Substitutions in a minibinder against toxin HigB-2

The target is toxin HigB-2 from Anaerolineae.

Target sequence: MEVIGISVFTRQIQQLFTDDEYRLLQSVLIQRPDFGKVIPQSGGLRKKRWSLGKKRKLGGVRIIYFWAISNNQLLLLFIYAKNKTDDLSLDQLKQLESIIKKDYP

Starting binder sequence: QSAEEKLMKSALKIISAYVESGSLKDAVKALAKKFSAVQLLVIAERMAESMERSGASDKTILTLANHFGRVLDKKFGDDDDDEDEDQ

All structures and outcomes here come from computation, and none from measurement.

Trial 1. The starting binder, the first template, takes Met47 to Ile, Phe76 to Thr and Asp82 to Glu. Met47 rests against target Leu96 and Ile100, Phe76 against Ile39, and Asp82 has no lasting contact. Relative to the template, the substitutions seem to leave predicted complex formation unaffected. Ile47 keeps only Ile100, Thr76 retains Ile39 and hydrogen-bonds to target Lys47, and Glu82 stays free. Losses and gains may cancel, and the template stands.

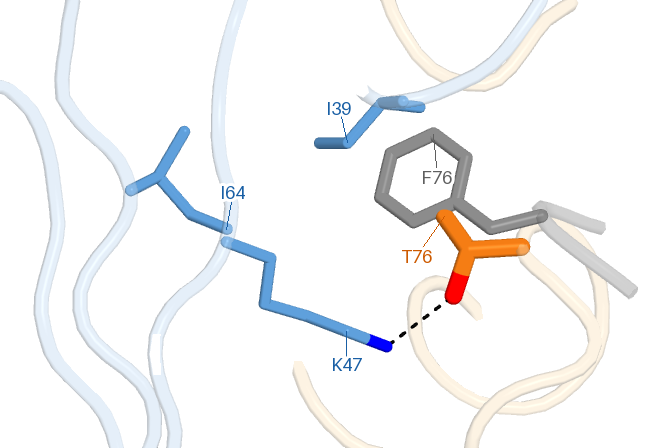
Binder Phe76 to Thr, with the old side chain gray, the new one orange, and target Ile39, Lys47 and Ile64 blue. Here and below, any dashes link polar atoms that lie close in one sampled model; the text counts only contacts that most of the models share.

Trial 2. Binder Glu52, in helix 3, lies against target Arg11 and forms a salt bridge with it. Given Glu52 to Leu, the variant is expected to surpass the template in binding. Leu52 gives up the bridge but touches target Ser7, Val8 and Arg11, and binder Leu41, Glu45 and Leu72 gain contacts elsewhere. Covering Val8 and the aliphatic stem of Arg11 is probably worth more than the charge pair. This variant becomes the template.

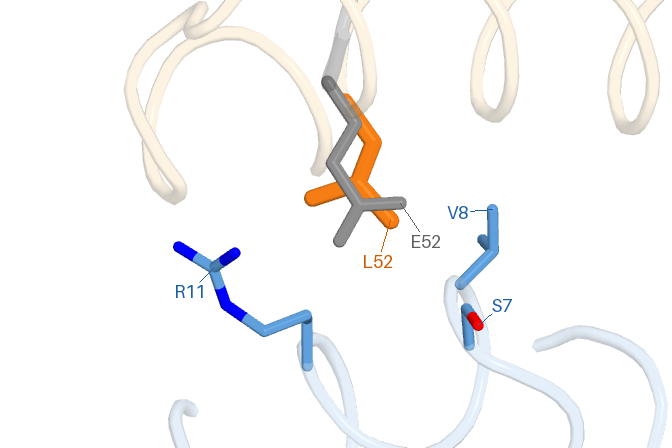
Binder Glu52 to Leu beside target Ser7, Val8 and Arg11.

Trial 3. The binder takes Ser54 to Val and Asp73 to Tyr. Ser54 touches target Ile99, and Asp73 hydrogen-bonds to target Tyr80. In the prediction, the variant binds less strongly than the template. Val54 keeps Ile99, while Tyr73 spreads across target Lys47, Arg62, Ile64 and Tyr80 and makes a backbone hydrogen bond with Lys47. Removing an acid from these basic surroundings may cost more than the ring adds, though Val54 could also contribute. Neither is kept.

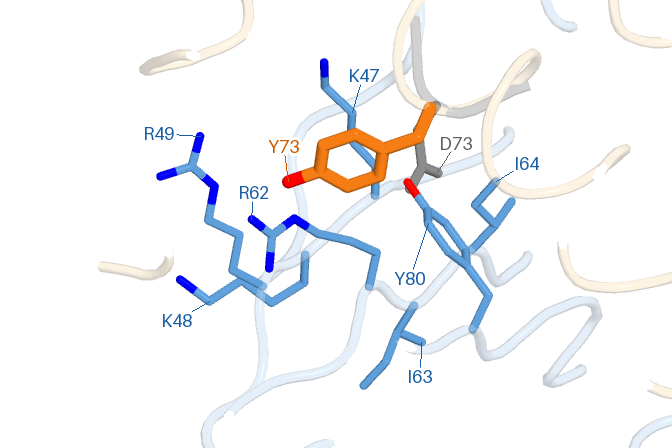
Binder Asp73 to Tyr near target Lys47, Arg62, Ile64 and Tyr80, with the old binder laid onto the new pose.

Trial 4. Binder Ala27, in helix 2, has no consistent contact with the target. Were the binder to take on Ala27 to Ile, the predicted result would be an improvement in binding. Ile27 only grazes target Leu93, but binder Val19 now reaches Leu93 too, and Ile15 meets target Glu97. The larger hydrophobe may settle helices 1 and 2 against this target helix. Ile27 joins the template.

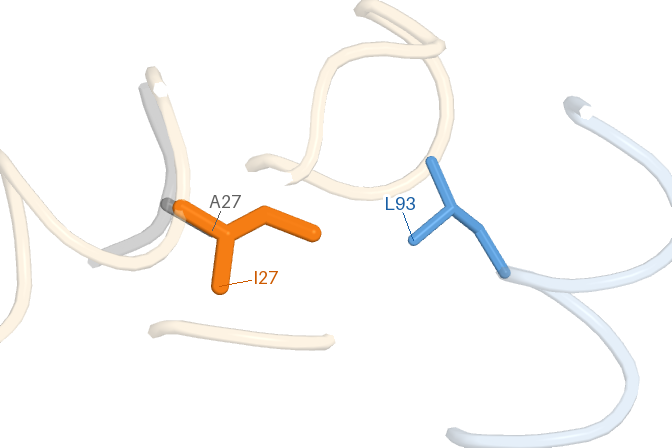
Binder Ala27 to Ile beside target Leu93.

Trial 5. Binder Leu72, in helix 4, leans on target Tyr80. Leu72 to Trp, compared with the template, is predicted to reduce affinity. The indole reaches target Ile39, Ile64 and Tyr80, but binder Phe76 loses Ile39, Glu45 loses Phe78, and Asp73 loses a salt bridge to Arg62. The ring seems to gain its surface by displacing its neighbors, and Leu72 stays.

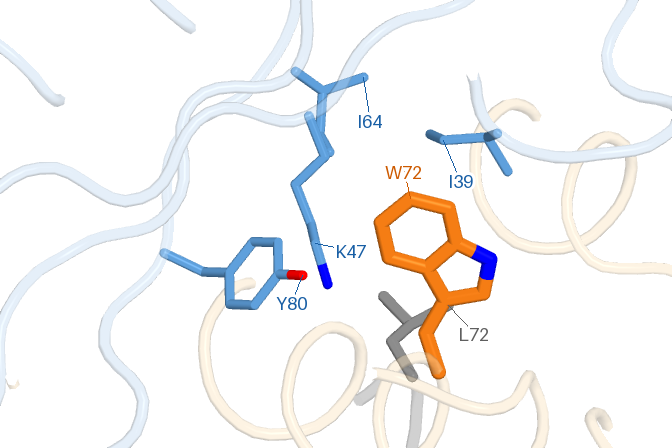
Binder Leu72 to Trp among target Ile39, Lys47, Ile64 and Tyr80.

Trial 6. Binder Glu83, in the acidic helix 5, makes no lasting target contact. Relative to the template, Glu83 to Phe seems to leave modelled complex formation unaffected. Phe83 finds no partner either, so the ring presumably has nothing to bury itself against. The template is unchanged.

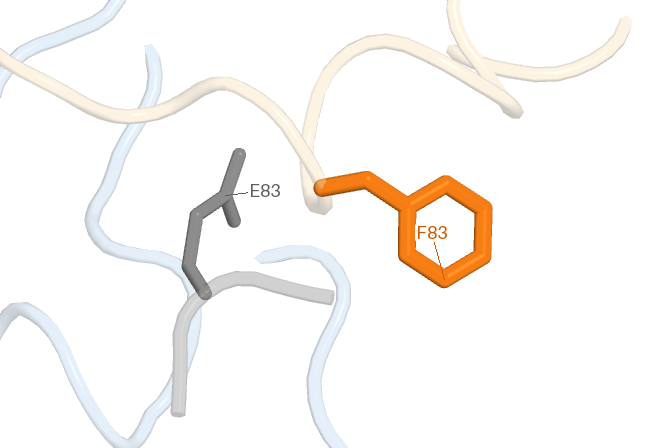
Binder Glu83 to Phe, with the old binder laid onto the new pose and no target residue close enough to draw.

Trial 7. The binder takes Asp26 to Lys and Glu45 to Ile. Asp26 has no regular target partner, while Glu45, in helix 3, lies against target Phe78. Given the pair, the variant is expected to bind better than the template. Ile45 contacts target Ile6 as well as Phe78, and Lys26 remains free, although nearby Ser23 gains a hydrogen bond to target Asp87. Replacing a carboxylate on a hydrophobic patch is a plausible cause, but neither substitution is tested alone. Both enter the template.

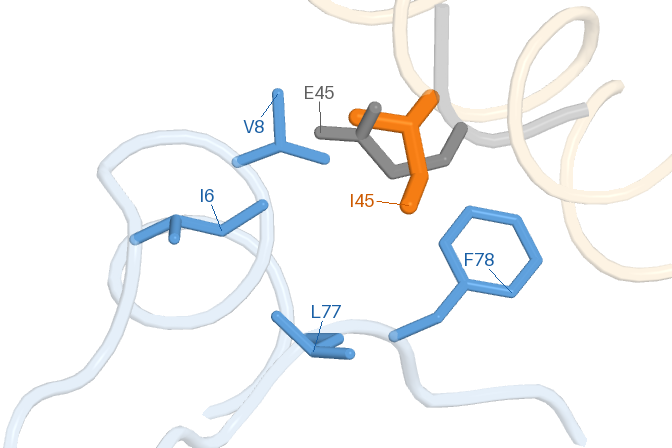
Binder Glu45 to Ile near target Ile6, Val8, Leu77 and Phe78.

Trial 8. The binder takes Leu62 to Asn, Ala65 to Met and Asp82 to Glu. Leu62 touches target Gln12 and Leu16, Ala65 touches Phe78, and Asp82 just brushes Arg49. The variant is computed to bind more strongly than the template. Asn62 hydrogen-bonds to Gln12, Met65 extends across Gln12, Phe78 and Ile79, and Glu82 forms a salt bridge with Arg49. An amide partner for glutamine, a flexible hydrophobe filling space and a longer acid could each help, and their shares cannot be separated. All three are carried forward.

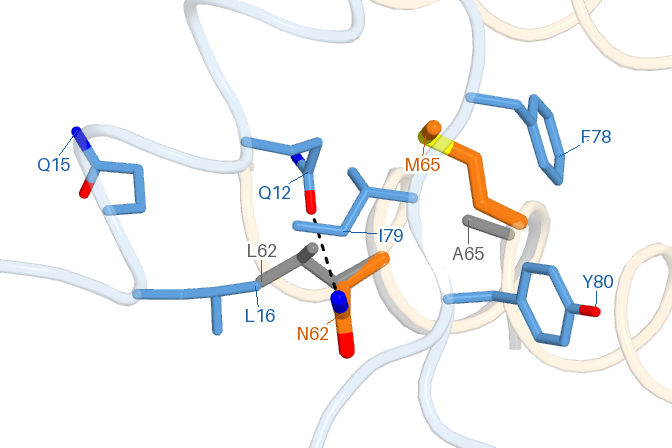
Binder Ala65 to Met and Leu62 to Asn near target Gln12, Leu16, Phe78 and Ile79.

Trial 9. The binder takes Val19 to Ala, Gly69 to Leu and Leu72 to Val. Val19 sits against target Leu93, Lys94 and Glu97, Gly69 skims Phe78 and Tyr80, and Leu72 now rests on Phe78. Were the binder to adopt all three, the expected result would be a large loss of binding. Ala19 makes only faint contact, Val72 loses hold of the target, and Leu69 presses against Phe78 and Tyr80. Thinner packing at two sites and crowding at the third may all contribute. The template stands.

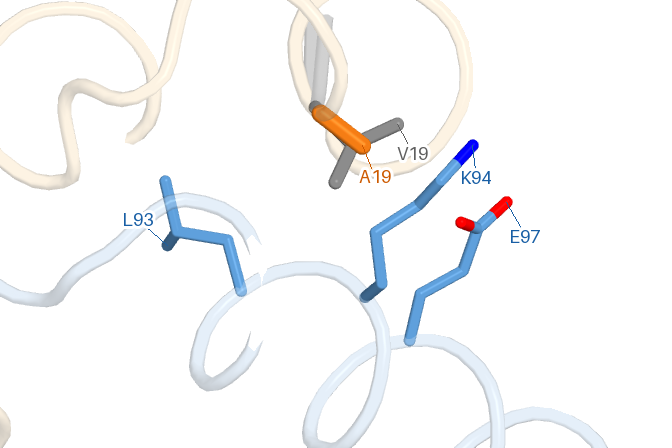
Binder Val19 to Ala beside target Leu93, Lys94 and Glu97.

Trial 10. Binder His67, in helix 4, hydrogen-bonds to the backbone of target Asp86. His67 to Asn is predicted to preserve the template's affinity. Asn67 makes the same bond, which suggests that either polar side chain can serve this loop. His67 is retained.

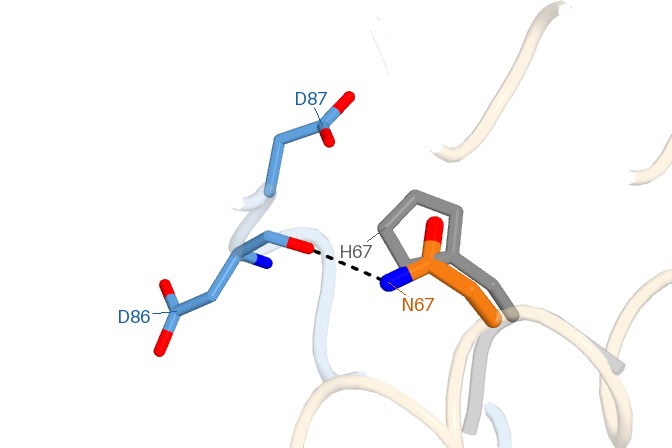
Binder His67 to Asn beside target Asp86 and Asp87.

Trial 11. Binder Asp79, in helix 5, forms a salt bridge with target Lys82. Relative to the template, Asp79 to Lys seems to leave predicted complex formation much as it is. Lys79 has no lasting contact, so the lost bridge, probably exposed to solvent, appears to be worth little. The substitution is not kept.

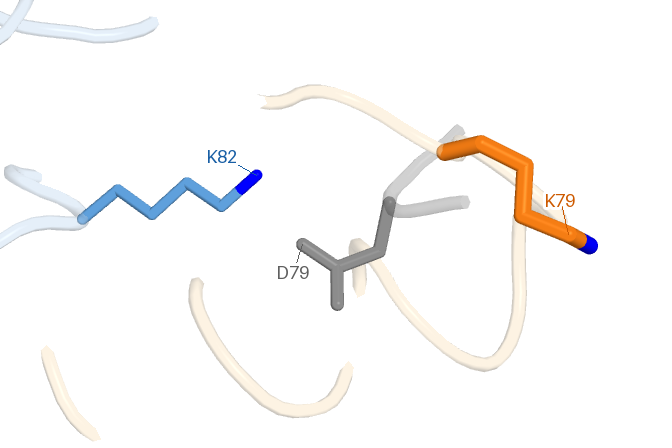
Binder Asp79 to Lys near target Lys82.

Trial 12. The binder takes Val19 to Trp and Leu52 to Trp. Val19 meets target Leu93, Lys94 and Glu97, and Leu52 meets Ser7, Val8 and Arg11. Given both, the variant is expected to fall short of the template in binding. Trp19 adds target Leu90, but Trp52 loses Val8, binder Ile27 loses Leu93, and Asp58 loses a backbone hydrogen bond with Gln12. One or both rings may be too large for their sites. The template is unchanged.

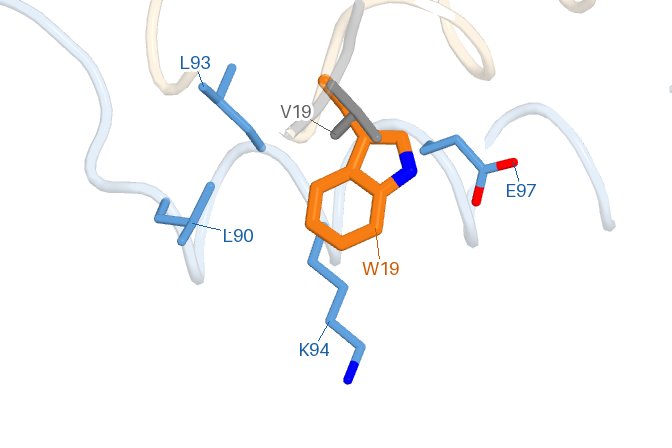
Binder Val19 to Trp beside target Leu90, Leu93, Lys94 and Glu97.

Trial 13. The binder takes Leu41 to Phe and Glu82 to Thr. Leu41 contacts target Ile64 and Phe78, and Glu82 pairs with Arg49. As modelled, the variant binds about as strongly as the template. Phe41 adds target Leu45 and Leu77, while Thr82 scarcely reaches Arg49. Wider packing may offset the lost salt bridge, or both changes may matter little. Neither is carried forward.

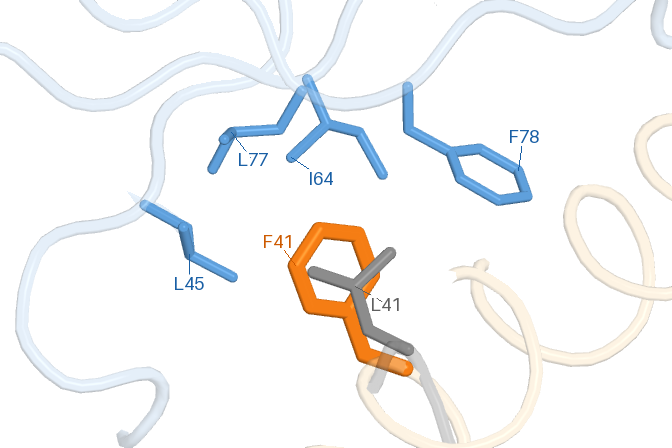
Binder Leu41 to Phe among target Leu45, Ile64, Leu77 and Phe78.

Trial 14. Binder Asp79 is again paired with target Lys82 in the template. Were the binder to take on Asp79 to Ser, the predicted result would be essentially no change in binding. Ser79 makes no lasting contact, and binder Asp80 picks up a salt bridge with target Lys37. As with lysine at this position, the Lys82 bridge looks dispensable. Asp79 stays.

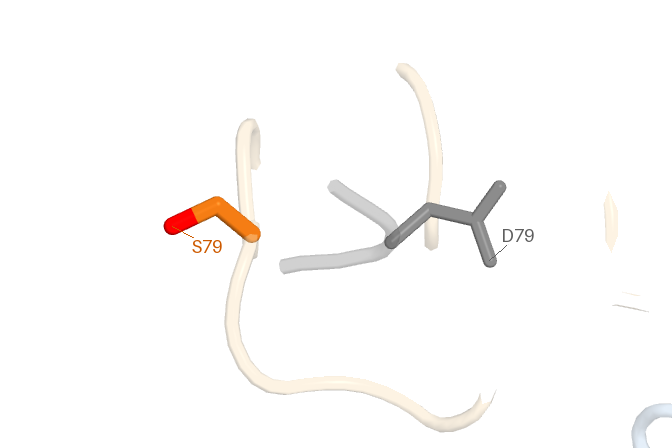
Binder Asp79 to Ser, with the old binder laid onto the new pose and no target residue within drawing range.

Trial 15. Binder Glu20, in helix 1, forms a salt bridge with target Lys94. Glu20 to Arg, compared with the template, is predicted to preserve affinity. Arg20 puts a positive charge close to Lys94, and the contacts do not explain why this is tolerated. The template keeps Glu20.

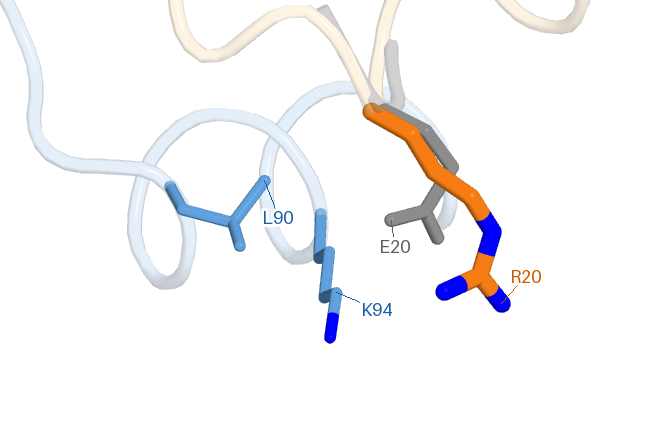
Binder Glu20 to Arg near target Leu90 and Lys94.

Trial 16. The binder takes Glu20 to Asp, Asp58 to Gly and Gly69 to Ala. Glu20 pairs with target Lys94, and Gly69 lightly touches Phe78 and Tyr80. Asp58 has a salt bridge with target Arg11, a backbone hydrogen bond with Gln12 and contact with Gln15. Relative to the template, the set seems to strongly disfavor complex formation in the model. Asp20 keeps its bridge, Gly58 retains only a trace of contact with Arg11, and Ala69 meets Tyr80, while binder Ala44 and Ile45 lose Phe78. The lost Asp58 network and crowding at position 69 are both plausible causes. None is kept.

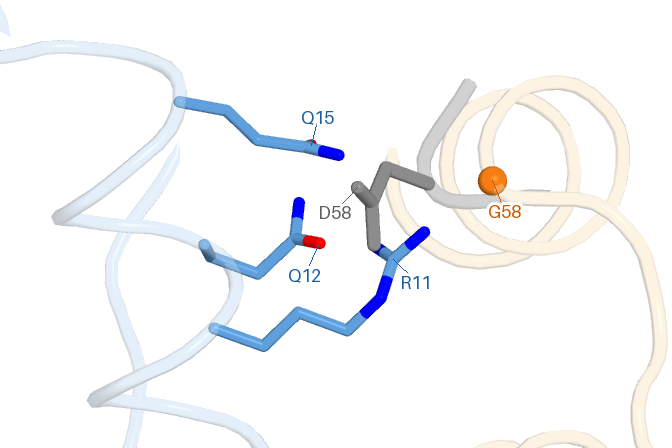
Binder Asp58 to Gly beside target Arg11, Gln12 and Gln15.

The best design is the template from trial 8, which carries Lys26, Ile27, Ile45, Leu52, Asn62, Met65 and Glu82. It is predicted to bind far better than the starting binder, with a confidently modelled interface.

Final binder sequence: QSAEEKLMKSALKIISAYVESGSLKKIVKALAKKFSAVQLLVIAIRMAESMLRSGASDKTINTLMNHFGRVLDKKFGDDDDEEDEDQ

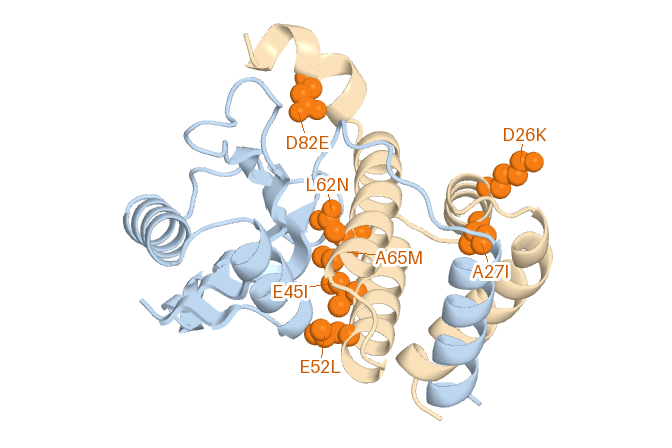
The final complex, with the target pale blue, the binder pale orange and side chains that differ from the start as orange spheres.

The predictions favor medium-sized hydrophobes on the target's nonpolar surfaces. Binder Leu41, Ile45, Met65 and Leu72 gather around target Phe78, and Leu52 covers Val8. Binder Leu12, Val19, Leu24, Ile27, Met47 and Met51 line the target helix bearing Leu93, Leu96 and Ile100. Leu52 and Ile27 have the clearest support, since each improves predicted binding alone.

Around this core, the predictions favor keeping acids at binder positions 58 and 73, facing target Arg11 and Lys47, and hydrogen-bonding side chains at 62 and 67, although the evidence for 58, 62 and 73 comes from combined substitutions. Charge at binder positions 20, 79 and 83 appears to matter little.

They disfavor tryptophan at binder position 72, and at 19 and 52 together. Shrinking Val19, Leu72 or Asp58 also calls for caution, as does replacing Gly69 beside target Phe78 and Tyr80. Both large predicted losses include a side chain at 69, though that change is never tested alone.